The binder covered a largely hydrophobic surface of an RrF2 family transcriptional regulator from Enterococcus, where helices near the N-terminus lay beside the C-terminal end of the chain. No binder described here was made or assayed, so all structures and binding effects are predictions.

Target sequence: MPYSTSFPLAIEVIIFIHINNEENCHEFLSTRIIAENLNIPLSTTIKIISKLIRSNLLESKEGAHGGIATKKDLSEISLYEVLVSVENNVSLFKIPKNFTSSMRKYQEIFDKGLAALNQLEDDTTVYLKEVSLKDLL

Starting binder sequence: GKSVSEEWKEVRQKFTKKVKKAAKKGEYSKKERALKILMLSLFRHRATDEKEKEKIDEAIEELRKN

Co-folded model of the target and the binder:
């Protein structure tokens, strides 16, 4: 699979927190409540939330009334932002920059194939940047 | 008052019902149908209530018809 499970989990986490912050009037949610309601292990939830805070998609507040909240509206968060927040490598394909001499016999066909894969990766990136989390709702 | 868990379940159910209704009316573009199917699939993965899963499957099927 080109992407880990972190990407769909991050989508779920952000949407859950946002809806509970904005629509159900819960200012901040504990990490434990998030993990329980999404049926995600607490350790995994902590890792994902930490990455999302580092990327300024979520914020945390300490204290008795603290917890986790979204930092901006779902319309301002693209799928691409979520992907890069939780993935170290966002490339869909392991595309070599150049084919070696071992592929020389079929060089033109392979160059066309590589160009097609690069274009597909660029198109996918553009698409992910154009879709907001709001568009899923 | 309602718990967060009860409120979240209601949000999922309301969304599922809204999407099924709009899909029956043909209100979604091809792109919108794909995005709604994505969101319903995420909700289905987490749902523990079999009736909720059935309602989600009905909504997804409606989206795929149109």
């Amino acid at each position: 699979m080109p992407y880990s499970t972190s990407f769909p989990l991050a989508i779920e986490v952000i949407i859950f927190i946002h809806i509970n912050n904005e629509e159900n009037c819960h200012e901040f949610l504990s990490t434990r409540i998030i993990a329980e309601n999404l049926n995600i292990p607490l350790s995994t939830t902590i890792k994902i939330i930490s990455k999302l805070i580092r990327s300024n998609l979520l914020e945390s507040k300490e204290g008795a009334h603290g917890g986790i909240a979204t930092k901006k509206d779902l319309s301002e968060i693209s799928l691409y932002e979520v992907l890069v927040s939780v993935e170290n490598n966002v490339s869909l394909f392991k595309i070599p920059k150049n084919f070696t001499s071992s592929m020389r016999k079929y060089q033109e066909i392979f160059d066309k194939g590589l160009a097609a894969l690069n274009q597909l990766e660029d198109d996918t990136t553009v698409y992910l940047k154009e879709v907001s989390l709001k568009d899923l709702l | 008052g309602k718990s967060v868990s009860e409120e979240w379940k209601e949000v999922r159910q309301k969304f599922t019902k809204k999407v099924k209704k709009a899909a029956k009316k043909g209100e979604y573009s091809k792109k919108e149908r794909a995005l709604k199917i994505l969101m319903l699939s995420l909700f289905r993965h987490r749902a523990t209530d079999e009736k909720e899963k059935e309602k989600i499957d009905e909504a997804i099927e409606e989206l795929r018809k149109n």

The starting design laid two helices across this surface. The first ran over target F16 and I19, with W8 touching both. The second rested on target I11, I15 and L136 and reached the acidic E12. Mutations refer to the binder, and each mutant was compared with the parent sequence, the best design up to that point.

## Mutant 1: positions 31 and 36

K31H+K36R lowered predicted affinity sharply. K31 had rested against target Y127, while K36 donated hydrogen bonds to the backbone of target D135 and L137. The mutant could not be placed reliably on the target. Histidine's shorter reach or arginine's different bonding geometry may have been responsible. The parent sequence was kept.

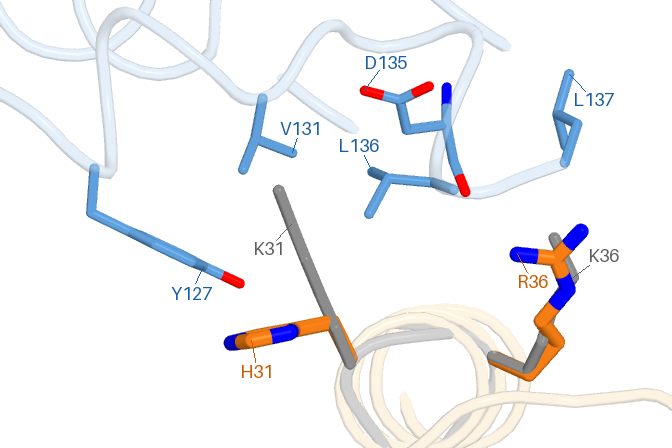
K31H and K36R overlaid on the parent pose near target Y127, D135 and L137, with old side chains gray, new ones orange and target residues blue. The close-ups each come from a single predicted structure, whose polar contacts are dashed; some don't hold up in repeat predictions, and the text doesn't count them.

## Mutant 2: positions 7, 11 and 42

E7Q+V11I+L42M was predicted to weaken binding greatly and was discarded. E7 had touched target N24 and hydrogen-bonded to H26, V11 had met target I19, and L42 had lain against target I11 and E12. All three mutations were chemically conservative, and with no dependable model of the complex, the size of the loss went unexplained.

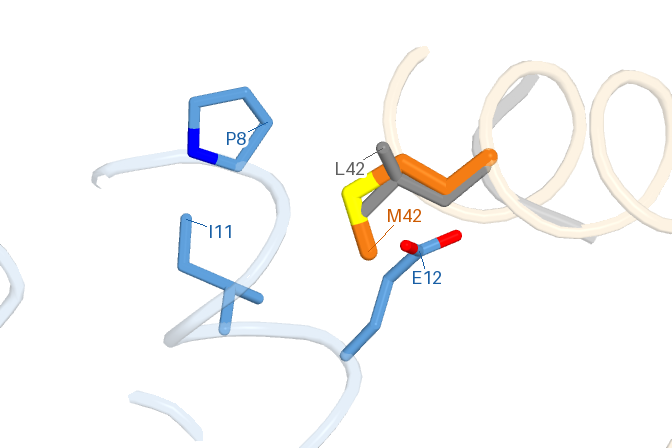
L42M overlaid on the parent pose beside target P8, I11 and E12.

## Mutant 3: positions 7, 31 and 46

With E7D+K31L+R46F, predicted binding was much reduced, and the parent stood. R46 had formed a salt bridge with target E12 and hydrogen bonds to the target backbone at L38 and N39. A phenylalanine side chain can do neither, although the shortened residues at 7 and 31 may also have mattered. No credible binding mode emerged.

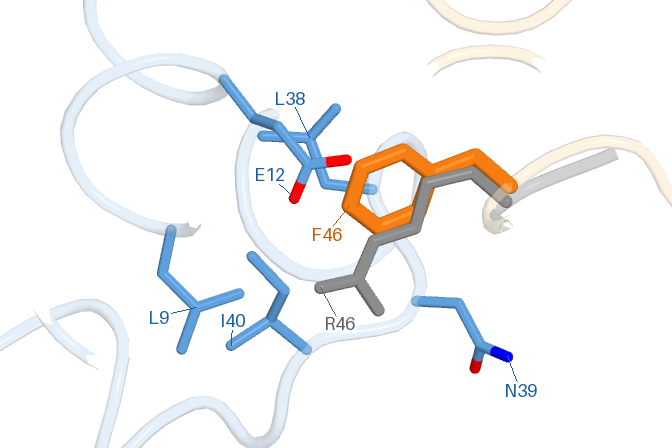
R46F superimposed on the parent pose near target E12, L38, N39 and I40.

## Mutant 4: positions 4 and 31

V4R+K31R ranked far lower and was dropped. V4 had nestled among target F16, H26 and I33, a mostly nonpolar setting that would be expected to accommodate a long, charged side chain poorly. Because the placement was uncertain, an effect of the arginine beside target Y127 could not be excluded.

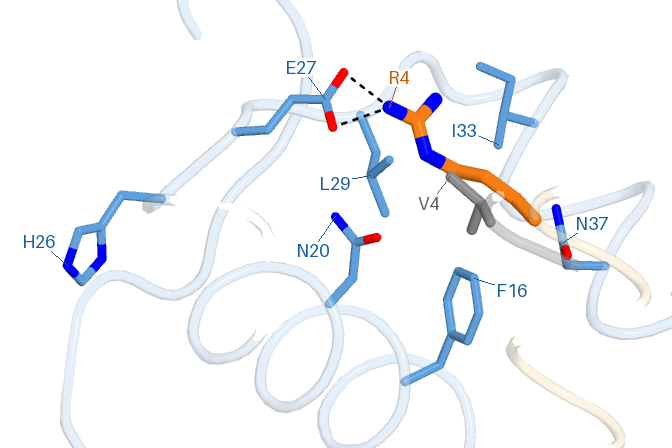
V4R among target F16, H26, L29 and I33.

## Mutant 5: positions 5 and 39

Predicted affinity decreased with S5Q+M39L, so neither mutation was retained. Q5 preserved the hydrogen bond to target N37, which used the binder's backbone. L39 still touched target I15 and L136 but lost methionine's contact with L137. Methionine's longer, flexible chain may span this hydrophobic patch better, though its effect was not isolated.

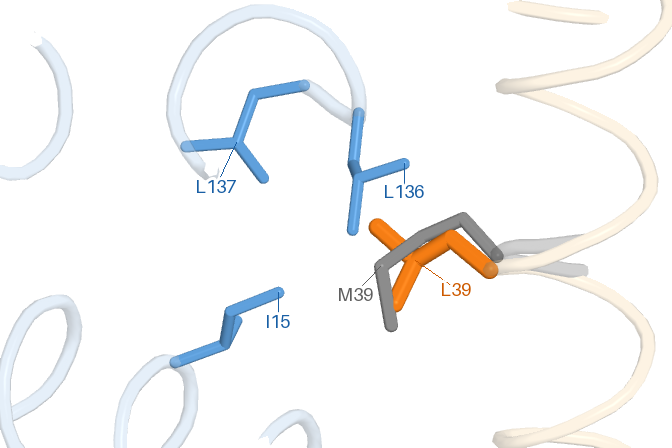
M39L beside target I15, L136 and L137.

## Mutant 6: positions 7, 35 and 39

E7Y+L35A+M39R caused a large fall in predicted affinity and was rejected. Alanine removed most of the side chain that had covered target V131, D135 and L136, and arginine brought charge to the patch formed by target I15, L136 and L137. Either could have disrupted the interface, which was left unresolved, so little was learned about tyrosine at 7.

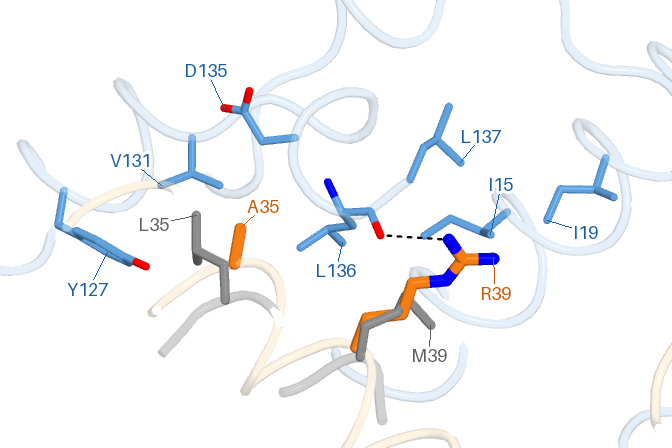
L35A and M39R near target I15, V131, L136 and L137.

## Mutant 7: positions 38, 42 and 46

For L38E+L42F+R46H, predicted affinity was much lower, and the parent remained. Binder L38 had only grazed target L136, but glutamate would put a charge beside that nonpolar residue. Phenylalanine added bulk near target I11, and histidine, short and mostly neutral, was unlikely to reproduce the salt bridge to target E12. Without a trustworthy pose, these effects stayed conjectural.

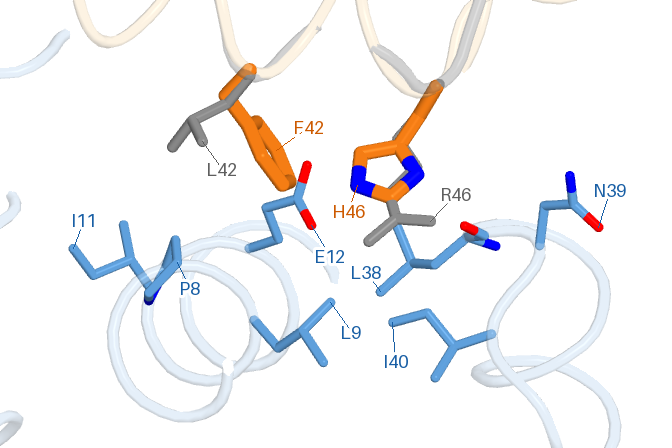
L42F and R46H overlaid on the parent pose near target I11, E12 and L38.

## Mutant 8: positions 5, 15 and 42

S5V+F15Y+L42Y ranked well below the parent and was set aside. F15 had contacted target L137, and L42 target I11 and E12, so both tyrosines brought hydroxyl groups to sites held by nonpolar side chains. Valine at 5 might also have disturbed the backbone that bonded to target N37. The modelled arrangement was too uncertain to distinguish these possibilities.

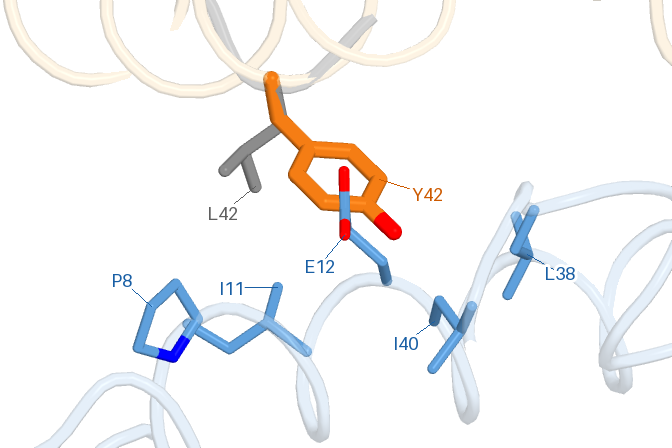
L42Y superimposed on the parent pose beside target P8, I11 and E12.

## Mutant 9: positions 4, 15 and 18

V4T+F15L+K18A greatly reduced predicted binding and went no further. Threonine introduced polarity beside target F16 and I33. Leucine offered less surface to target L137, and alanine could not replace K18's hydrogen bond to that residue's backbone. Both ends of the first helix's contact surface may have loosened, as no convincing complex was obtained.

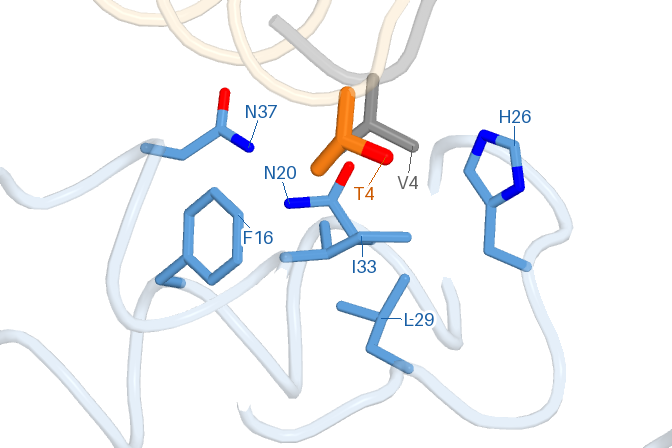
V4T overlaid on the parent pose near target F16, H26 and I33.

## Mutant 10: positions 5 and 46

S5G+R46K was predicted to weaken binding severely, leaving the parent in place. Glycine could still, in principle, form the backbone bond to target N37, but it tends to destabilize helices. Lysine kept the charge facing target E12 while offering less scope than arginine for simultaneous backbone bonds. Neither explanation could be checked, since the binder's position was poorly defined.

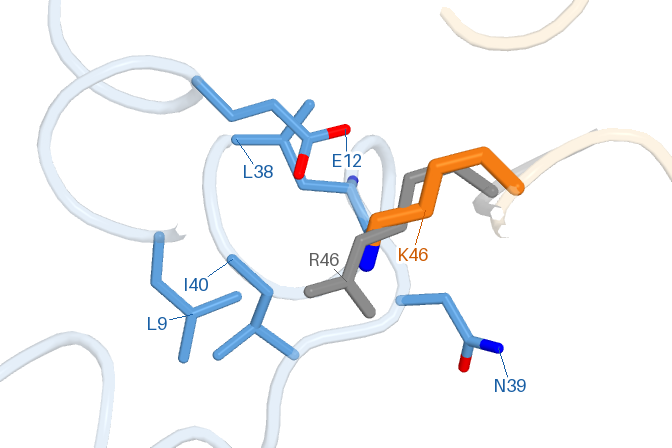
R46K near target E12, L38, N39 and I40.

## Mutant 11: positions 18 and 31

Predicted affinity dropped steeply for K18P+K31A, which was abandoned. Proline lacks the amide hydrogen needed within a helix and may have distorted the first one, besides removing the bond to target L137. Alanine was probably too short to reach target Y127. No reliable bound structure was found.

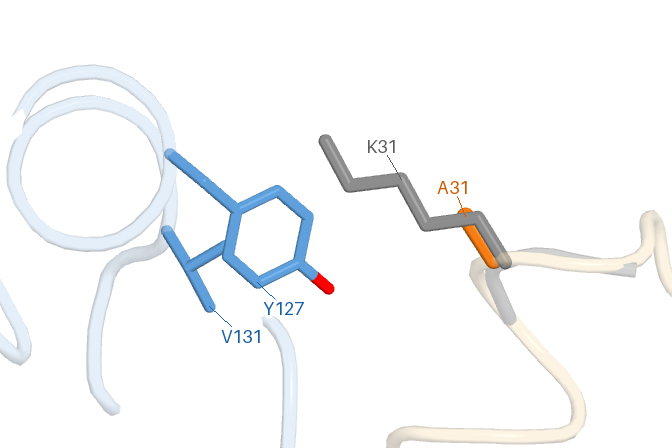
K31A overlaid on the parent pose near target Y127 and V131.

## Mutant 12: positions 15 and 42

F15L+L42F ranked much lower, and the parent was again retained. The exchange preserved the binder's composition but moved an aromatic ring from beside target L137 to the site over target I11 and E12. The loss of a well-defined pose suggested that side-chain shape mattered at one or both sites, beyond hydrophobicity alone.

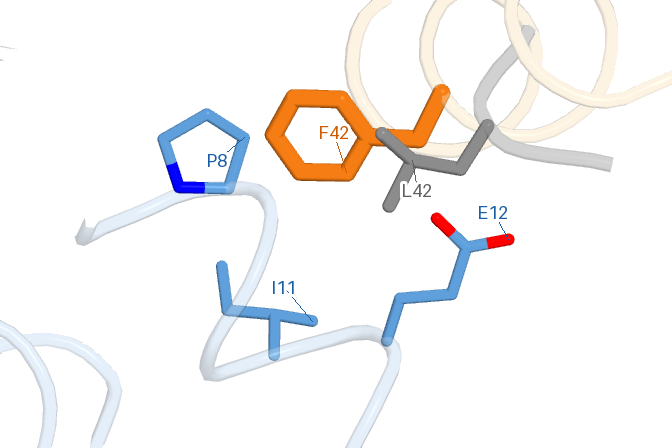
L42F beside target P8, I11 and E12.

## Mutant 13: positions 15, 18 and 46

F15L+K18M+R46K produced a large decrease in predicted affinity and was not kept. Methionine approximated lysine's length but lacked the amine that had bonded to target L137, while leucine offered less cover for the same residue. The complex was again indeterminate. Both F15L and R46K had appeared in earlier low-ranking mutants, but never alone.

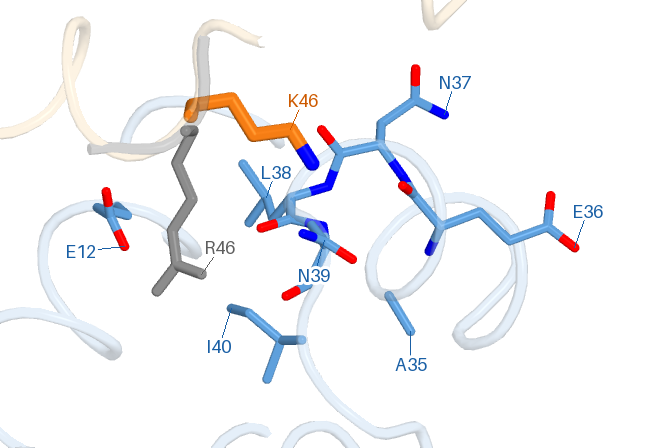
R46K superimposed on the parent pose near target E12, N37, L38 and N39.

## Mutant 14: positions 8, 11 and 46

Predicted binding was greatly reduced by W8L+V11A+R46K, so the parent carried on. W8 had covered target F16 and I19, with V11 also touching I19. Shrinking both plausibly left this hydrophobic ridge underfilled, although the lysine near target E12 confounded that reading and no secure pose was available.

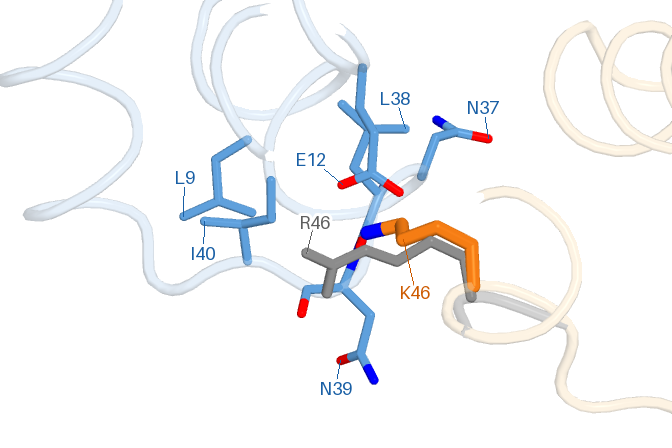
R46K overlaid on the parent pose near target L9, E12, L38 and I40.

## Mutant 15: positions 11 and 42

V11A+L42H gave far lower predicted affinity and was discarded. Alanine would have withdrawn from target I19, and histidine placed a polar ring where leucine had met target I11 and E12. Each helix thus gave up some nonpolar surface, which may explain why the mutant could not be positioned with confidence.

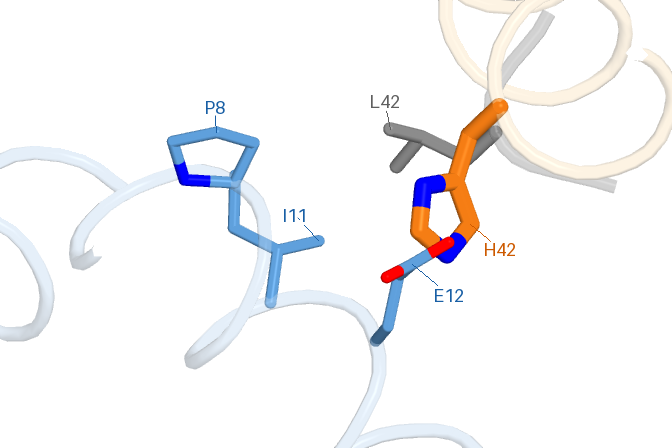
L42H overlaid on the parent pose beside target P8, I11 and E12.

## Mutant 16: positions 7, 15 and 18

E7S+F15W+K18D ranked lower and did not replace the parent. W15 maintained contact with target L137, but neither S7 nor D18 engaged the target consistently. Serine was probably too short, and aspartate could not donate lysine's hydrogen bond. Elsewhere, V4 lost target H26, K36 its bond to target D135, and M39 its contact with target L137, suggesting a generally looser fit.

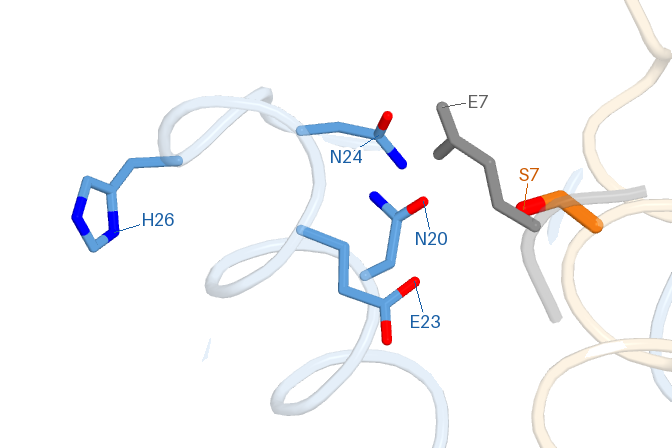
E7S near target N20, E23, N24 and H26.

## Mutant 17: positions 7 and 45

E7F+H45R raised predicted affinity sharply and became the parent sequence. F7 gave up the hydrogen bond to target H26 but spread its ring across target I19, N20, E23 and N24. Whereas H45 had made no lasting contact, R45 formed a salt bridge with target E12.

W8 also gained target I15, and binder L38 settled against target L136, while R46 lost its hold on target N39 and I40. Broader surface burial and the added charge pair were both plausible causes, and their contributions could not be separated.

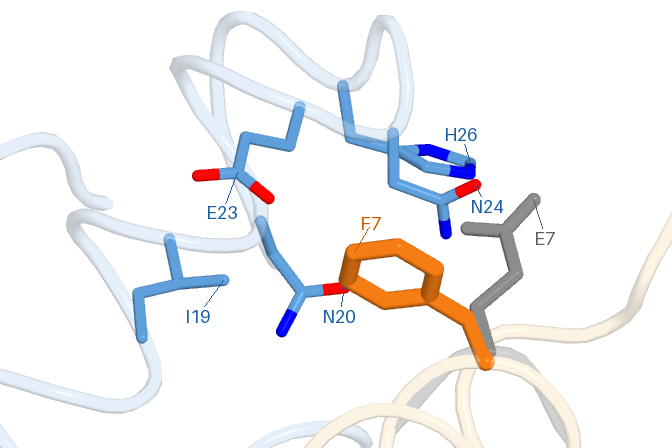
E7F beside target I19, N20, E23, N24 and H26.

## Mutant 18: positions 13, 28 and 46

Q13E+Y28F+R46S was predicted to strengthen binding further, and all three mutations were retained. Positions 13, in the first helix, and 28, in the loop, made no sustained target contact before or after. S46 replaced the salt bridge to target E12 with a hydrogen bond and still touched target L38, though it no longer bonded to that residue's backbone.

W8 gained target L38, L42 gained target P8, and R45 gained target L9. Meanwhile, V4 lost target H26, and the bonds from K18 to target L137 and from K36 to target D135 disappeared. With R45 already paired to target E12, a smaller neighbor may have allowed closer seating, although indirect effects of the other mutations remained possible.

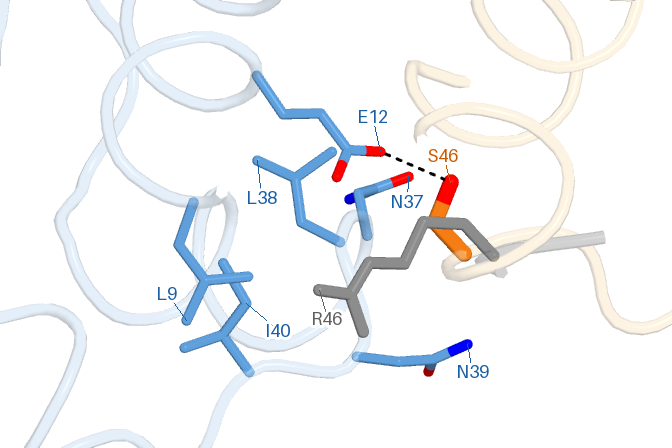
R46S near target L9, E12, L38 and N39.

## The final design and the target's preferences

The best design carried E7F+Q13E+Y28F+H45R+R46S. It ranked far higher than the starting design, and its interface was modelled with confidence.

Final binder sequence: GKSVSEFWKEVREKFTKKVKKAAKKGEFSKKERALKILMLSLFRRSATDEKEKEKIDEAIEELRKN

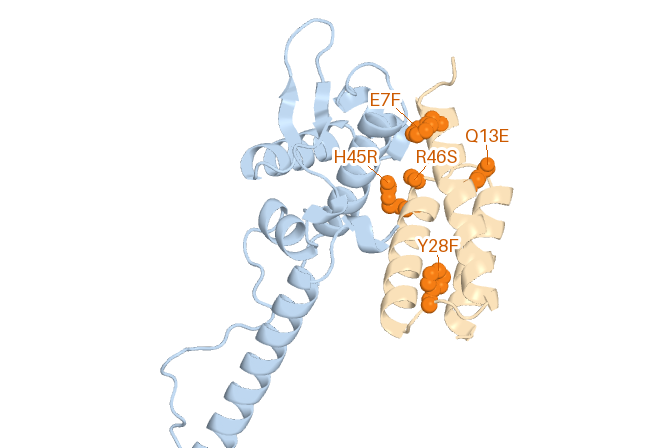
The final complex, with the target pale blue, the binder pale orange and side chains differing from the start shown as orange spheres.

Because mutations always came in groups, preferences at single positions remained inferences. On the first helix, the predictions favored broad aromatic side chains: F7 over target I19 through N24, and W8 over target I15, F16, I19 and L38. Small nonpolar residues, V4 and V11, flanked them, and F15 met target L137. On the second helix, L35, L38 and M39 covered the target's hydrophobic C-terminal end, and L42 fitted against target P8, I11 and E12.

Among polar contacts, the predictions favored an arginine paired with target E12 and bonded to the target backbone at L38 and N39. R45 filled that role in the final design, with a small, polar S46 alongside. The backbone of S5 bonded to target N37 and K36 to the backbone of target L137, while K31 lay against target Y127.

The predictions argued against combinations that put charge at 4 or 39, shrank 8, 11, 15 or 35, placed rings at 42, or introduced proline or glycine into the first helix. Replacing R46 was favored only in a design that already had R45 to engage target E12.